A nanobody against an aspartyl protease

The target is an aspartyl protease from the cyanobacterial group Oscillatoriophycideae, and the binder is a nanobody of 125 residues.

Target sequence: MIQGEFNNRGELFFEVGLISADGEIVPVMAMLDTGFTGWLAIDNQDADSLGWRNYNYTRDMQTARGEAQFNLYEGKVVIEEEEFTVEVLGGNELVNIILGVLWLRTKRLVVDFPMGVLTLG

Starting nanobody: QVQLQESGGGLVQPGGSLRLSCAASGFTISDYYMSWVRQAPGEGREWVSYINPKFGSTYYADSVKGRFTIARDNVKNTLYLLMDSLKSDDTAVYYCARSKIILRGFLNLDAIDVWGQGTQVTVSS

Folding the sequences together gives this model.
């Protein structure tokens, strides 16, 4: 179980590790977005900087701005010292690293604004 | 001994241009993410731009896109910031910075392991 943070817009942020191809664990704050029906979305430049394998395929995804194309990568995420290899969607000019709803198939999300509680685990 | 030394700051009119330089010693700049970070009076530090060591790809804050250009000269081991169409909001101390890795999805000042001393840019109207 990890503690998260609400930002001033009420968005849900958790510290997770991204593992580069060189094995370096890079700590980041990632936004949990239940409207994203995948594992992880990241900017294409960041996926490349991490050395993640690009499958050279694209996937169309519905966004608030309409349908958009994403590149597919294989990436590694660390949550609570456990490593996960997941499919990663790479977009252009993404300003956040995004955790999607697939994490909630095995992890409980608790969001309690009145009490200031945000956990994933 | 790892050092970064900025130069090229000064007083400029709105709409003017400046070129900042950052001489690096003790390491090869093309092995690292190299950044410009600025601090306006009474404010926190703001990430302005960085350049990726491997691909040479660049990042710019929205407030400077289209006006500022980051560049490096690997022969001189020097980082540059070319600033055009300067505005009063660009008034700040500009720092050169080194990092092992930067992710645009999470800009983290704690990832900077070497700071320069800064150079003052003042845009007076």
């Amino acid at each position: 179980m990890i503690q998260g943070e609400f930002n001033n817009r009420g968005e849900l942020f958790f510290e997770v590790g991204l593992i580069s191809a060189d094995g370096e664990i890079v700590p980041v704050m990632a936004m949990l977005d239940t409207g994203f029906t995948g594992w992880l979305a990241i900017d294409n430049q960041d996926a490349d900087s991490l050395g993640w394998r690009n499958y050279n395929y694209t996937r169309d995804m519905q966004t608030a701005r309409g349908e958009a194309q994403f590149n597919l990568y294989e990436g590694k995420v660390v949550i609570e010292e456990e490593e996960f290899t997941v499919e990663v969607l790479g977009g252009n000019e993404l300003v956040n690293i995004i955790l999607g709803v697939l994490w909630l198939r095995t992890k409980r999300l608790v969001v309690d604004f009145p009490m200031g509680v945000l956990t994933l685990g | 001994q790892v050092q970064l030394q900025e130069s090229g700051g000064g007083l400029v009119q709105p709409g003017g241009s400046l070129r900042l330089s950052c001489a690096a010693s003790g390491f090869t700049i093309s092995d690292y993410y190299m950044s410009w970070v600025r601090q306006a009076p009474g404010e926190g530090r703001e990430w302005v731009s960085y350049i990726n060591p491997k691909f040479g790809s660049t990042y710019y804050a929205d407030s400077v896109k289209g006006r500022f250009t980051i560049a490096r000269d690997n022969v001189k081991n020097t980082l540059y910031l070319l600033m055009d169409s300067l505005k009063s909001d660009d008034t700040a101390v500009y720092y050169c910075a080194r990092s092992k890795i930067i992710l645009r999805g999470f800009l983290n000042l704690d990832a900077i392991d070497v700071w320069g001393q800064g150079t003052q840019v003042t845009v007076s109207s």

Numbering runs sequentially along each chain, without an antibody scheme. The target's site includes helical residues (Gln45, Asp46, Asp48, Ser49, Leu50), strand residues (Glu24, Val26 through Met29, Asp43) and loop residues (Asp22, Leu94, Val95). The starting nanobody meets it mainly through CDR3, while its Tyr33 in CDR1 and Asn52 in CDR2 hydrogen-bond to target Ser49.

All structures and outcomes here are computed predictions, and none comes from an experiment. Each step swaps binder residues in the current lead, the best design so far.

Step 1. Predicted affinity following Ile102 to Val and Gly105 to Thr, both in CDR3, turns out higher. Thr105 keeps glycine's backbone hydrogen bond to target Asp46, adds a side-chain bond to it, and rests against Asp46 and Val95. Position 102 only grazes the target either way. Binder Arg104 gains a hydrogen bond to the target's Leu94 backbone but stops packing against Asp43. Threonine's hydroxyl and methyl offer a plausible explanation, though neither swap is isolated. Both carry forward.

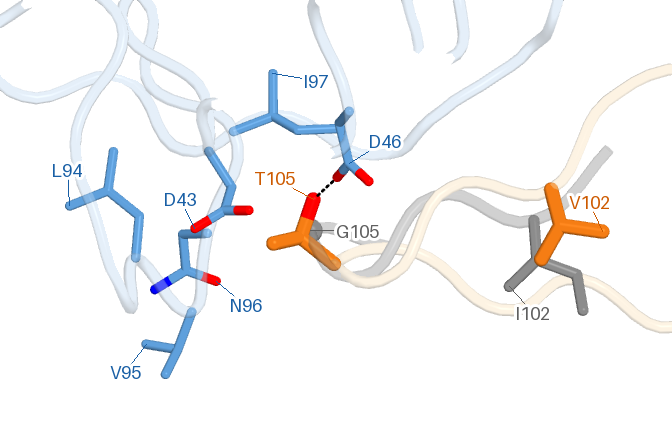
Gly105 to Thr and Ile102 to Val near target Asp43, Asp46, Leu94 and Val95, with old side chains gray, new ones orange and target residues blue. These views use one predicted model apiece and draw its polar contacts as dashes; the description keeps to bonds found in a majority of the models.

Step 2. Introduced into CDR3, Phe106 to Tyr gives a predicted affinity that is about the same. Phenylalanine lies against target Pro27, Val28 and Met29, and tyrosine keeps the Val28 and Met29 contacts. Either ring seems to suit this nonpolar strand, with nothing evident gained from the hydroxyl. The lead keeps Phe106.

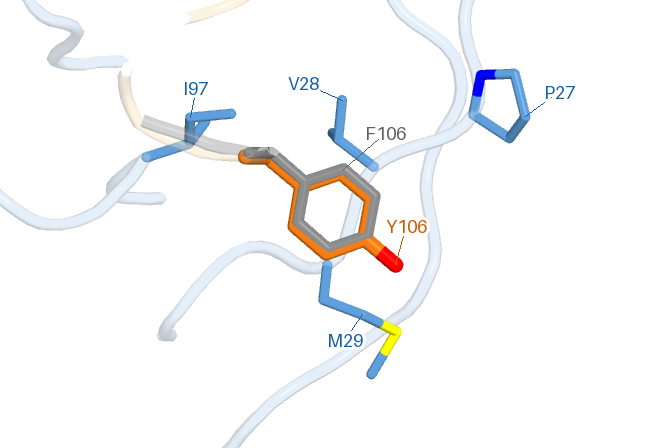
Phe106 to Tyr beside target Pro27, Val28 and Met29.

Step 3. Modelled binding after Val102 to Asp, Arg104 to Lys and Phe106 to Leu, all in CDR3, is far worse than that of the current lead. Arg104 normally forms a salt bridge with target Asp43 and hydrogen bonds with Asp46 and Leu94. The variant cannot be placed reliably, so its contacts are unknown. Adding a carboxylate near an acidic site, losing the guanidinium and removing the ring could each contribute.

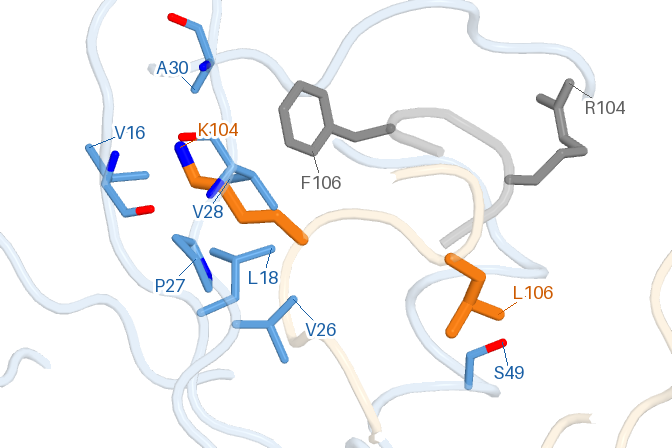
Arg104 to Lys and Phe106 to Leu, laid onto the lead's pose near target Val26, Pro27 and Val28.

Step 4. Computed affinity following Tyr33 to Arg in CDR1 and Lys100 to Leu in CDR3 turns out much lower. In the lead, Tyr33 hydrogen-bonds to target Ser49 and Lys100 forms a salt bridge with Glu24. No dependable complex emerges for the variant. Leucine cannot preserve that charge pair, but Arg33 may share the blame.

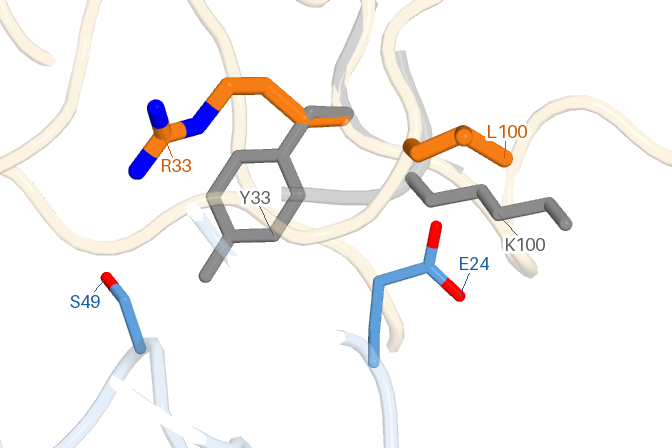
Tyr33 to Arg and Lys100 to Leu, overlaid on the lead's pose with target Glu24 and Ser49.

Step 5. Introduced together, Tyr33 to Phe, Arg104 to Ser and the CDR3 swap Asn108 to Tyr give a predicted affinity that is severely compromised. The binder's position becomes uncertain. Phenylalanine lacks the hydroxyl for target Ser49, serine has no charge for Asp43, and tyrosine adds bulk where Asn108 only brushes Pro27. These effects cannot be separated here.

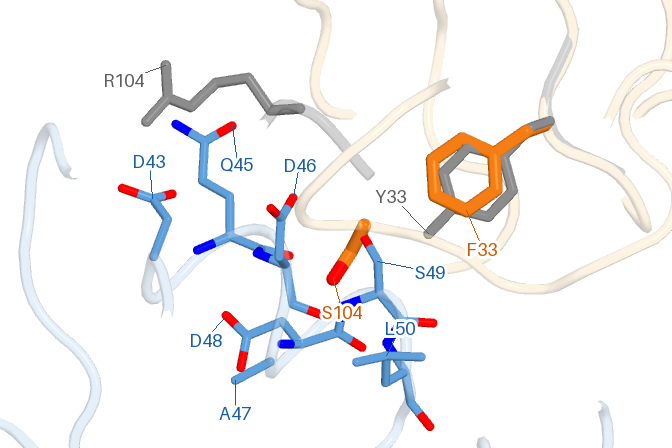
Arg104 to Ser and Tyr33 to Phe, laid onto the lead's pose near target Asp43, Asp46 and Ser49.

Step 6. Expected binding after Tyr33 to Phe and the CDR3 swap Leu103 to Pro is far worse than the current lead's. Leu103 normally nestles against target Val26, Asp46 and Leu50, and the variant finds no convincing fit. Proline has less reach and restricts the backbone, so it may distort the loop, although the Tyr33 hydroxyl disappears too.

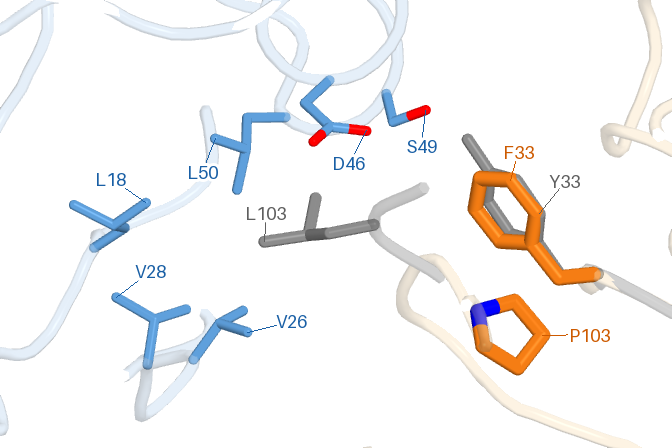
Leu103 to Pro and Tyr33 to Phe, overlaid on the lead's pose with target Val26, Asp46, Ser49 and Leu50.

Step 7. Predicted affinity following Tyr33 to Arg, Tyr50 to Arg and Arg104 to Ser turns out much lower. Tyr50, in CDR2, only skims target Gln45, while the other swaps replace the partners of Ser49 and Asp43. Without a trustworthy structure, we can infer only that these new arginines do not make up for what is removed, even at an acidic site.

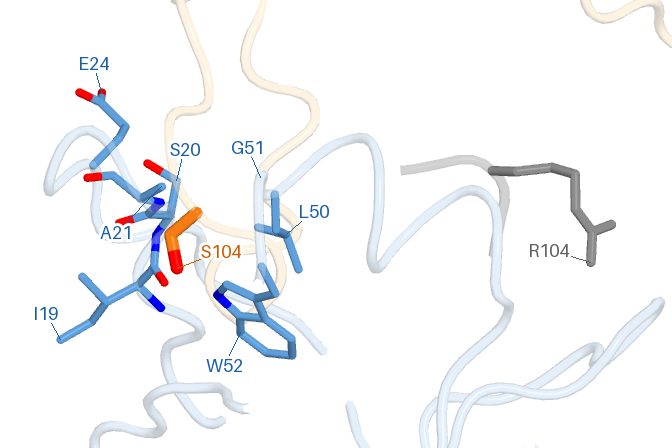
Arg104 to Ser, laid onto the lead's pose with target Ser20, Glu24, Leu50 and Trp52.

Step 8. Introduced into CDR3, Ile101 to Leu, Phe106 to Ser and Ala111 to Trp give a computed affinity that is sharply reduced. In the lead, Ile101 leans on target Val26, Phe106 covers Pro27 through Met29, and Ala111 has no lasting contact. The variant's placement is unresolved. Lost nonpolar contact and crowding by tryptophan are both possible causes.

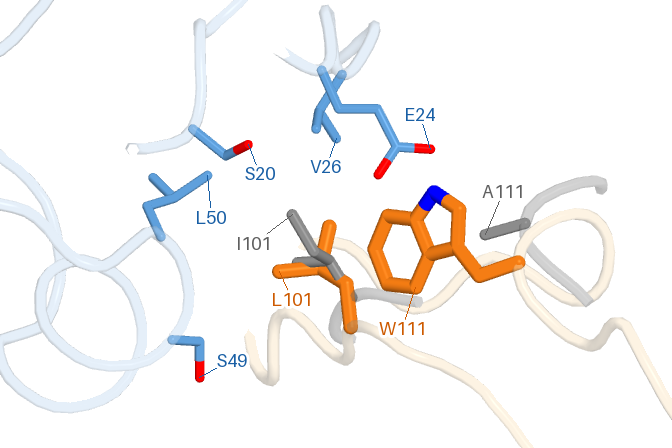
Ile101 to Leu and Ala111 to Trp with target Glu24, Val26 and Leu50.

Step 9. Modelled binding after Leu103 to Lys is far worse than that of the current lead. This swap alone leaves no reliable bound arrangement. Leucine's contact with target Val26 and Leu50 probably makes this a poor place for a charge, despite nearby Asp46. A need for nonpolar bulk also fits the proline variant.

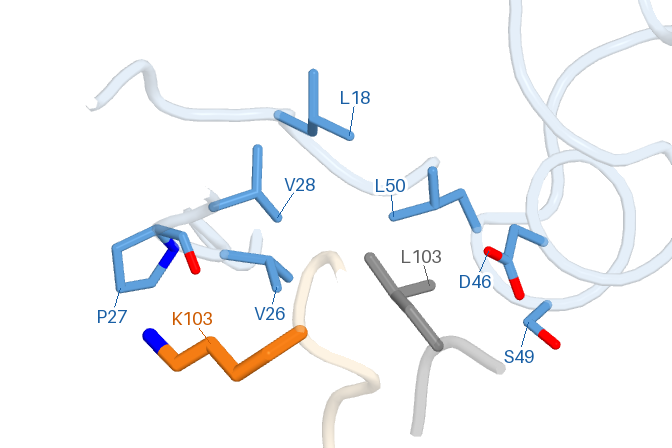
Leu103 to Lys, overlaid on the lead's pose with target Val26, Asp46 and Leu50.

Step 10. Predicted affinity following Lys100 to Glu turns out much lower. The salt-bridge partner of target Glu24 becomes an acid itself, and the binder no longer settles convincingly. Repulsion in place of attraction is the likely reason.

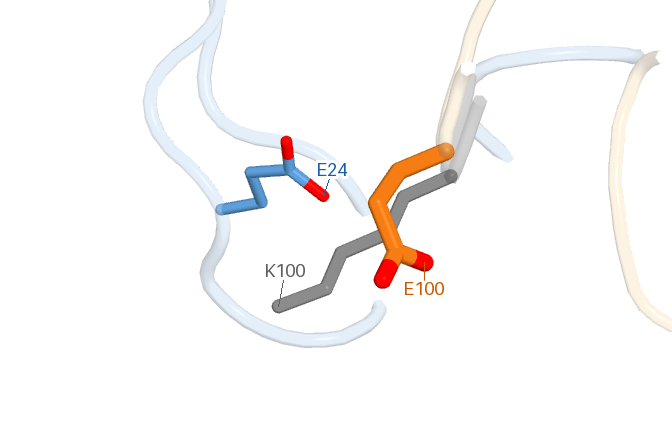
Lys100 to Glu with target Glu24.

Step 11. Introduced together, Lys100 to Tyr and Arg104 to Lys give an expected affinity that is compromised. Tyr100 hardly reaches target Glu24. Lys104 keeps the Asp43 salt bridge and the backbone bond to Asp46, and lies against Asp43 and Gln45, but misses the Leu94 bond. Either loss could matter. The lead remains the design from step 1.

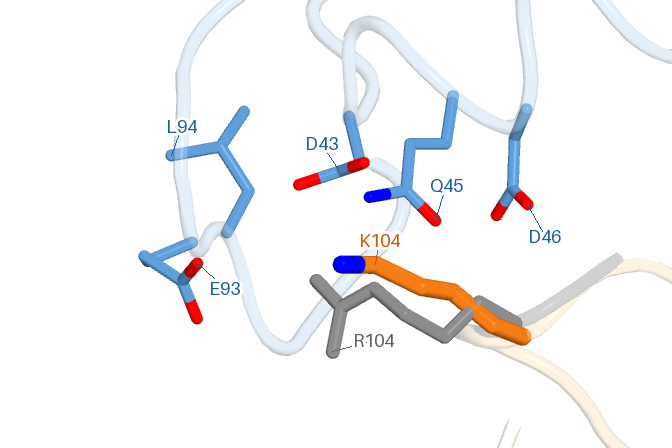
Arg104 to Lys among target Asp43, Gln45, Asp46 and Leu94.

Step 12. Computed binding after Phe55 to Ser, in CDR2, is better than that of the current lead. Neither residue holds a steady contact with the target, so the contacts do not explain the gain. Ser55 carries forward.

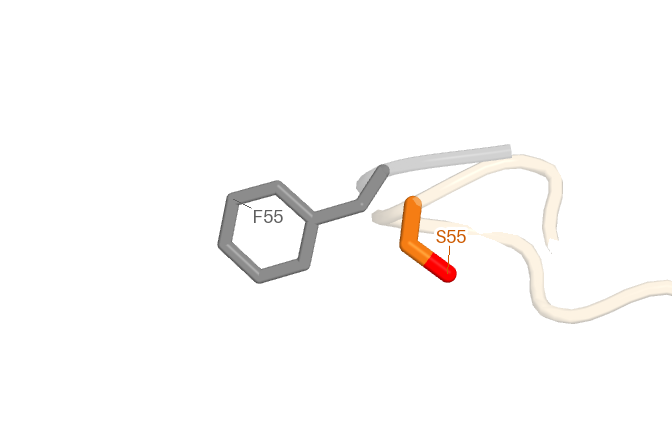
Phe55 to Ser, with no target residue close enough to draw.

Step 13. Predicted affinity following Arg104 to Tyr turns out lower. Tyrosine rests against target Asp43 and Gln45 and retains the backbone bond to Asp46, but the salt bridge and the Leu94 bond are gone. Packing apparently cannot replace arginine's charge and hydrogen bonding, and the lead keeps Arg104.

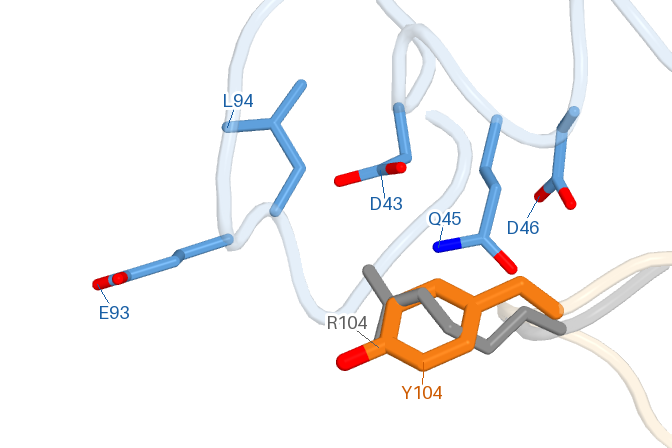
Arg104 to Tyr among target Asp43, Gln45, Asp46 and Leu94.

Step 14. Introduced into CDR3, Ile101 to Leu, Arg104 to Phe and Phe106 to Tyr give a modelled affinity that is severely compromised. The variant has no clear placement. Since Tyr106 alone is tolerated in step 2, suspicion falls on losing the charge facing target Asp43, reshaping the side chain against Val26 and Leu50, or the combination.

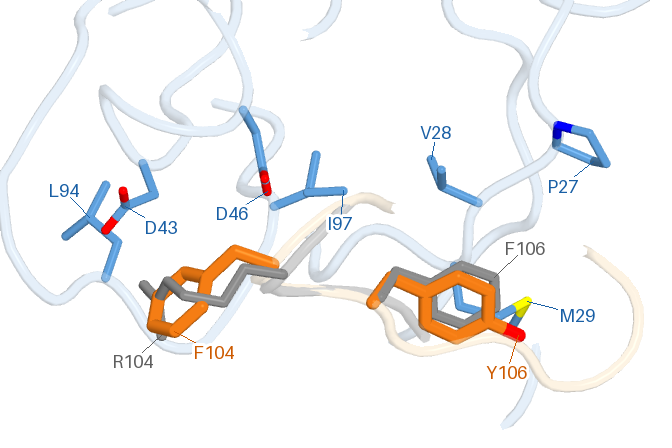
Arg104 to Phe and Phe106 to Tyr with target Val28, Met29, Asp43 and Asp46.

Step 15. Predicted binding after Tyr33 to Phe, Ser55 to Phe and the CDR3 swap Ser99 to Ala is better than the current lead's. Phe33 trades a hydrogen bond to target Ser49 for packing, Phe55 rests on Asp48, and binder Ile101 gains contact with Glu24. Position 99 has no steady contact either way. No single swap can be credited, but the Tyr33 hydroxyl is dispensable here, which points toward the accompanying swaps in steps 5 and 6. All three changes carry forward.

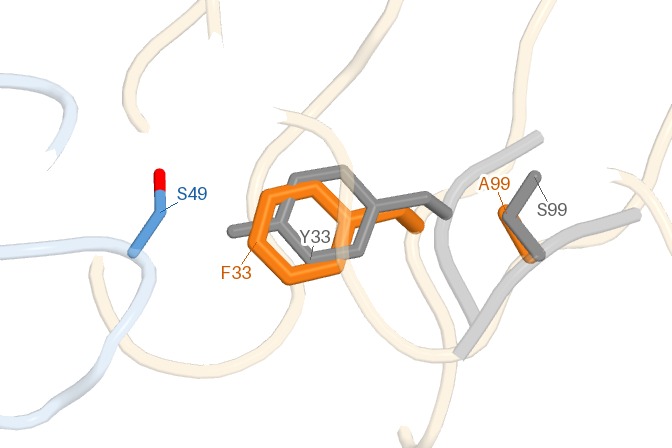
Tyr33 to Phe and Ser99 to Ala with target Ser49.

Step 16. Computed affinity following Phe55 to Ser in this new lead turns out higher. A hydrogen bond to target Asp48 replaces the ring's packing. A hydroxyl plausibly suits that carboxylate better, though this cannot be the whole story, because serine also helps in step 12 without the bond. Ser55 is kept.

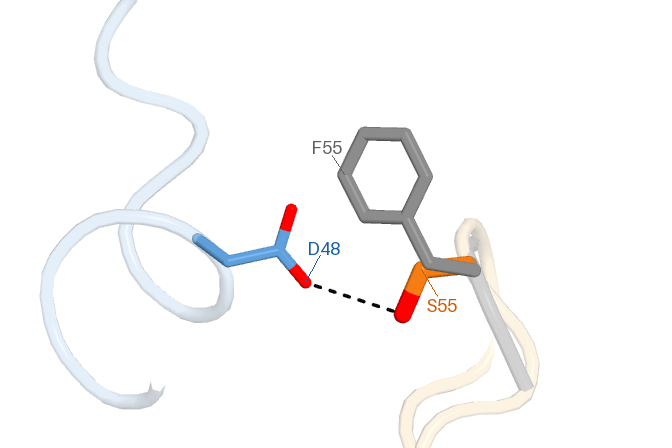
Phe55 to Ser beside target Asp48.

Step 17. Introduced together, Ser57 to Gly in CDR2, Arg104 to Gly and Asn108 to Gln give a predicted affinity that is sharply reduced. Ser57 and Asn108 only brush target Asp48 and Pro27, respectively, whereas Arg104 engages Asp43, Gln45, Asp46 and Leu94. Its removal is the likeliest cause, but the swaps are not separated and no reliable complex is available.

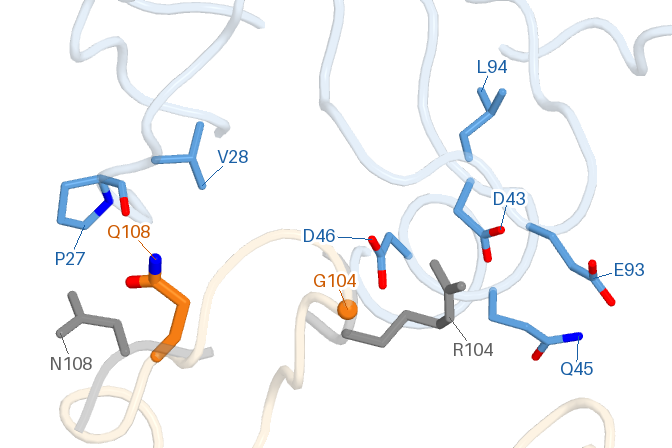
Arg104 to Gly and Asn108 to Gln with target Pro27, Asp43, Asp46 and Leu94.

Step 18. Modelled binding after Tyr50 to Arg is far worse than that of the current lead. Tyrosine lightly touches target Gln45, Asp46 and Ser49. Arginine grazes only Gln45 and forms no salt bridge, while binder Val102 gains a backbone hydrogen bond to Ser49. These small changes do not explain so large a drop, though an unpaired charge at the interface might. Tyr50 stays.

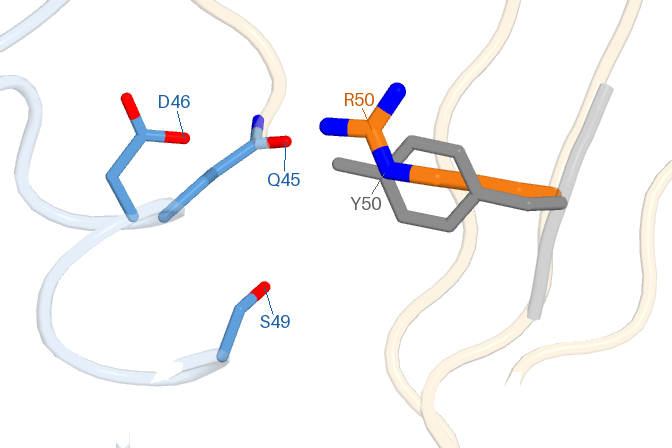
Tyr50 to Arg near target Gln45, Asp46 and Ser49.

The best design overall comes from step 16 and is predicted to bind far better than the start. It carries Tyr33 to Phe, Phe55 to Ser, Ser99 to Ala, Ile102 to Val and Gly105 to Thr.

Final nanobody: QVQLQESGGGLVQPGGSLRLSCAASGFTISDYFMSWVRQAPGEGREWVSYINPKSGSTYYADSVKGRFTIARDNVKNTLYLLMDSLKSDDTAVYYCARAKIVLRTFLNLDAIDVWGQGTQVTVSS

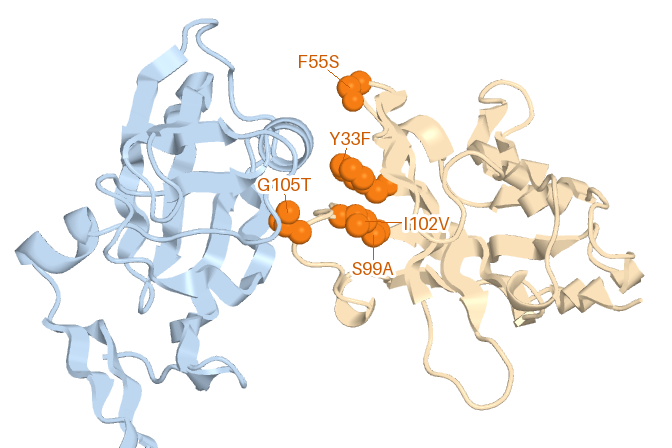
The final complex, with the target pale blue, the binder pale orange and side chains that differ from the start as orange spheres.

Against this target, the predictions favor a CDR3 that combines nonpolar packing with well-placed positive charge. Binder Ile101 and Leu103 cover target Val26 and Leu50, and an aromatic ring at 106, Phe or Tyr, lies along Val28 and Met29. Binder Lys100 pairs with target Glu24, Arg104 links Asp43 and the Leu94 backbone, and Thr105 hydrogen-bonds to Asp46 while touching Val95.

Outside CDR3, the favored design has Phe33 against target Ser49, Lys54 paired with Asp22, and the small polar Asn52 and Ser55 bonded to Asp48. The predictions argue against replacing binder Arg104, putting an acid at 100, or placing lysine, and probably proline, at 103. They also disfavor arginine at 50, which suggests that even on this acidic site, positive charge helps only where it can reach a partner.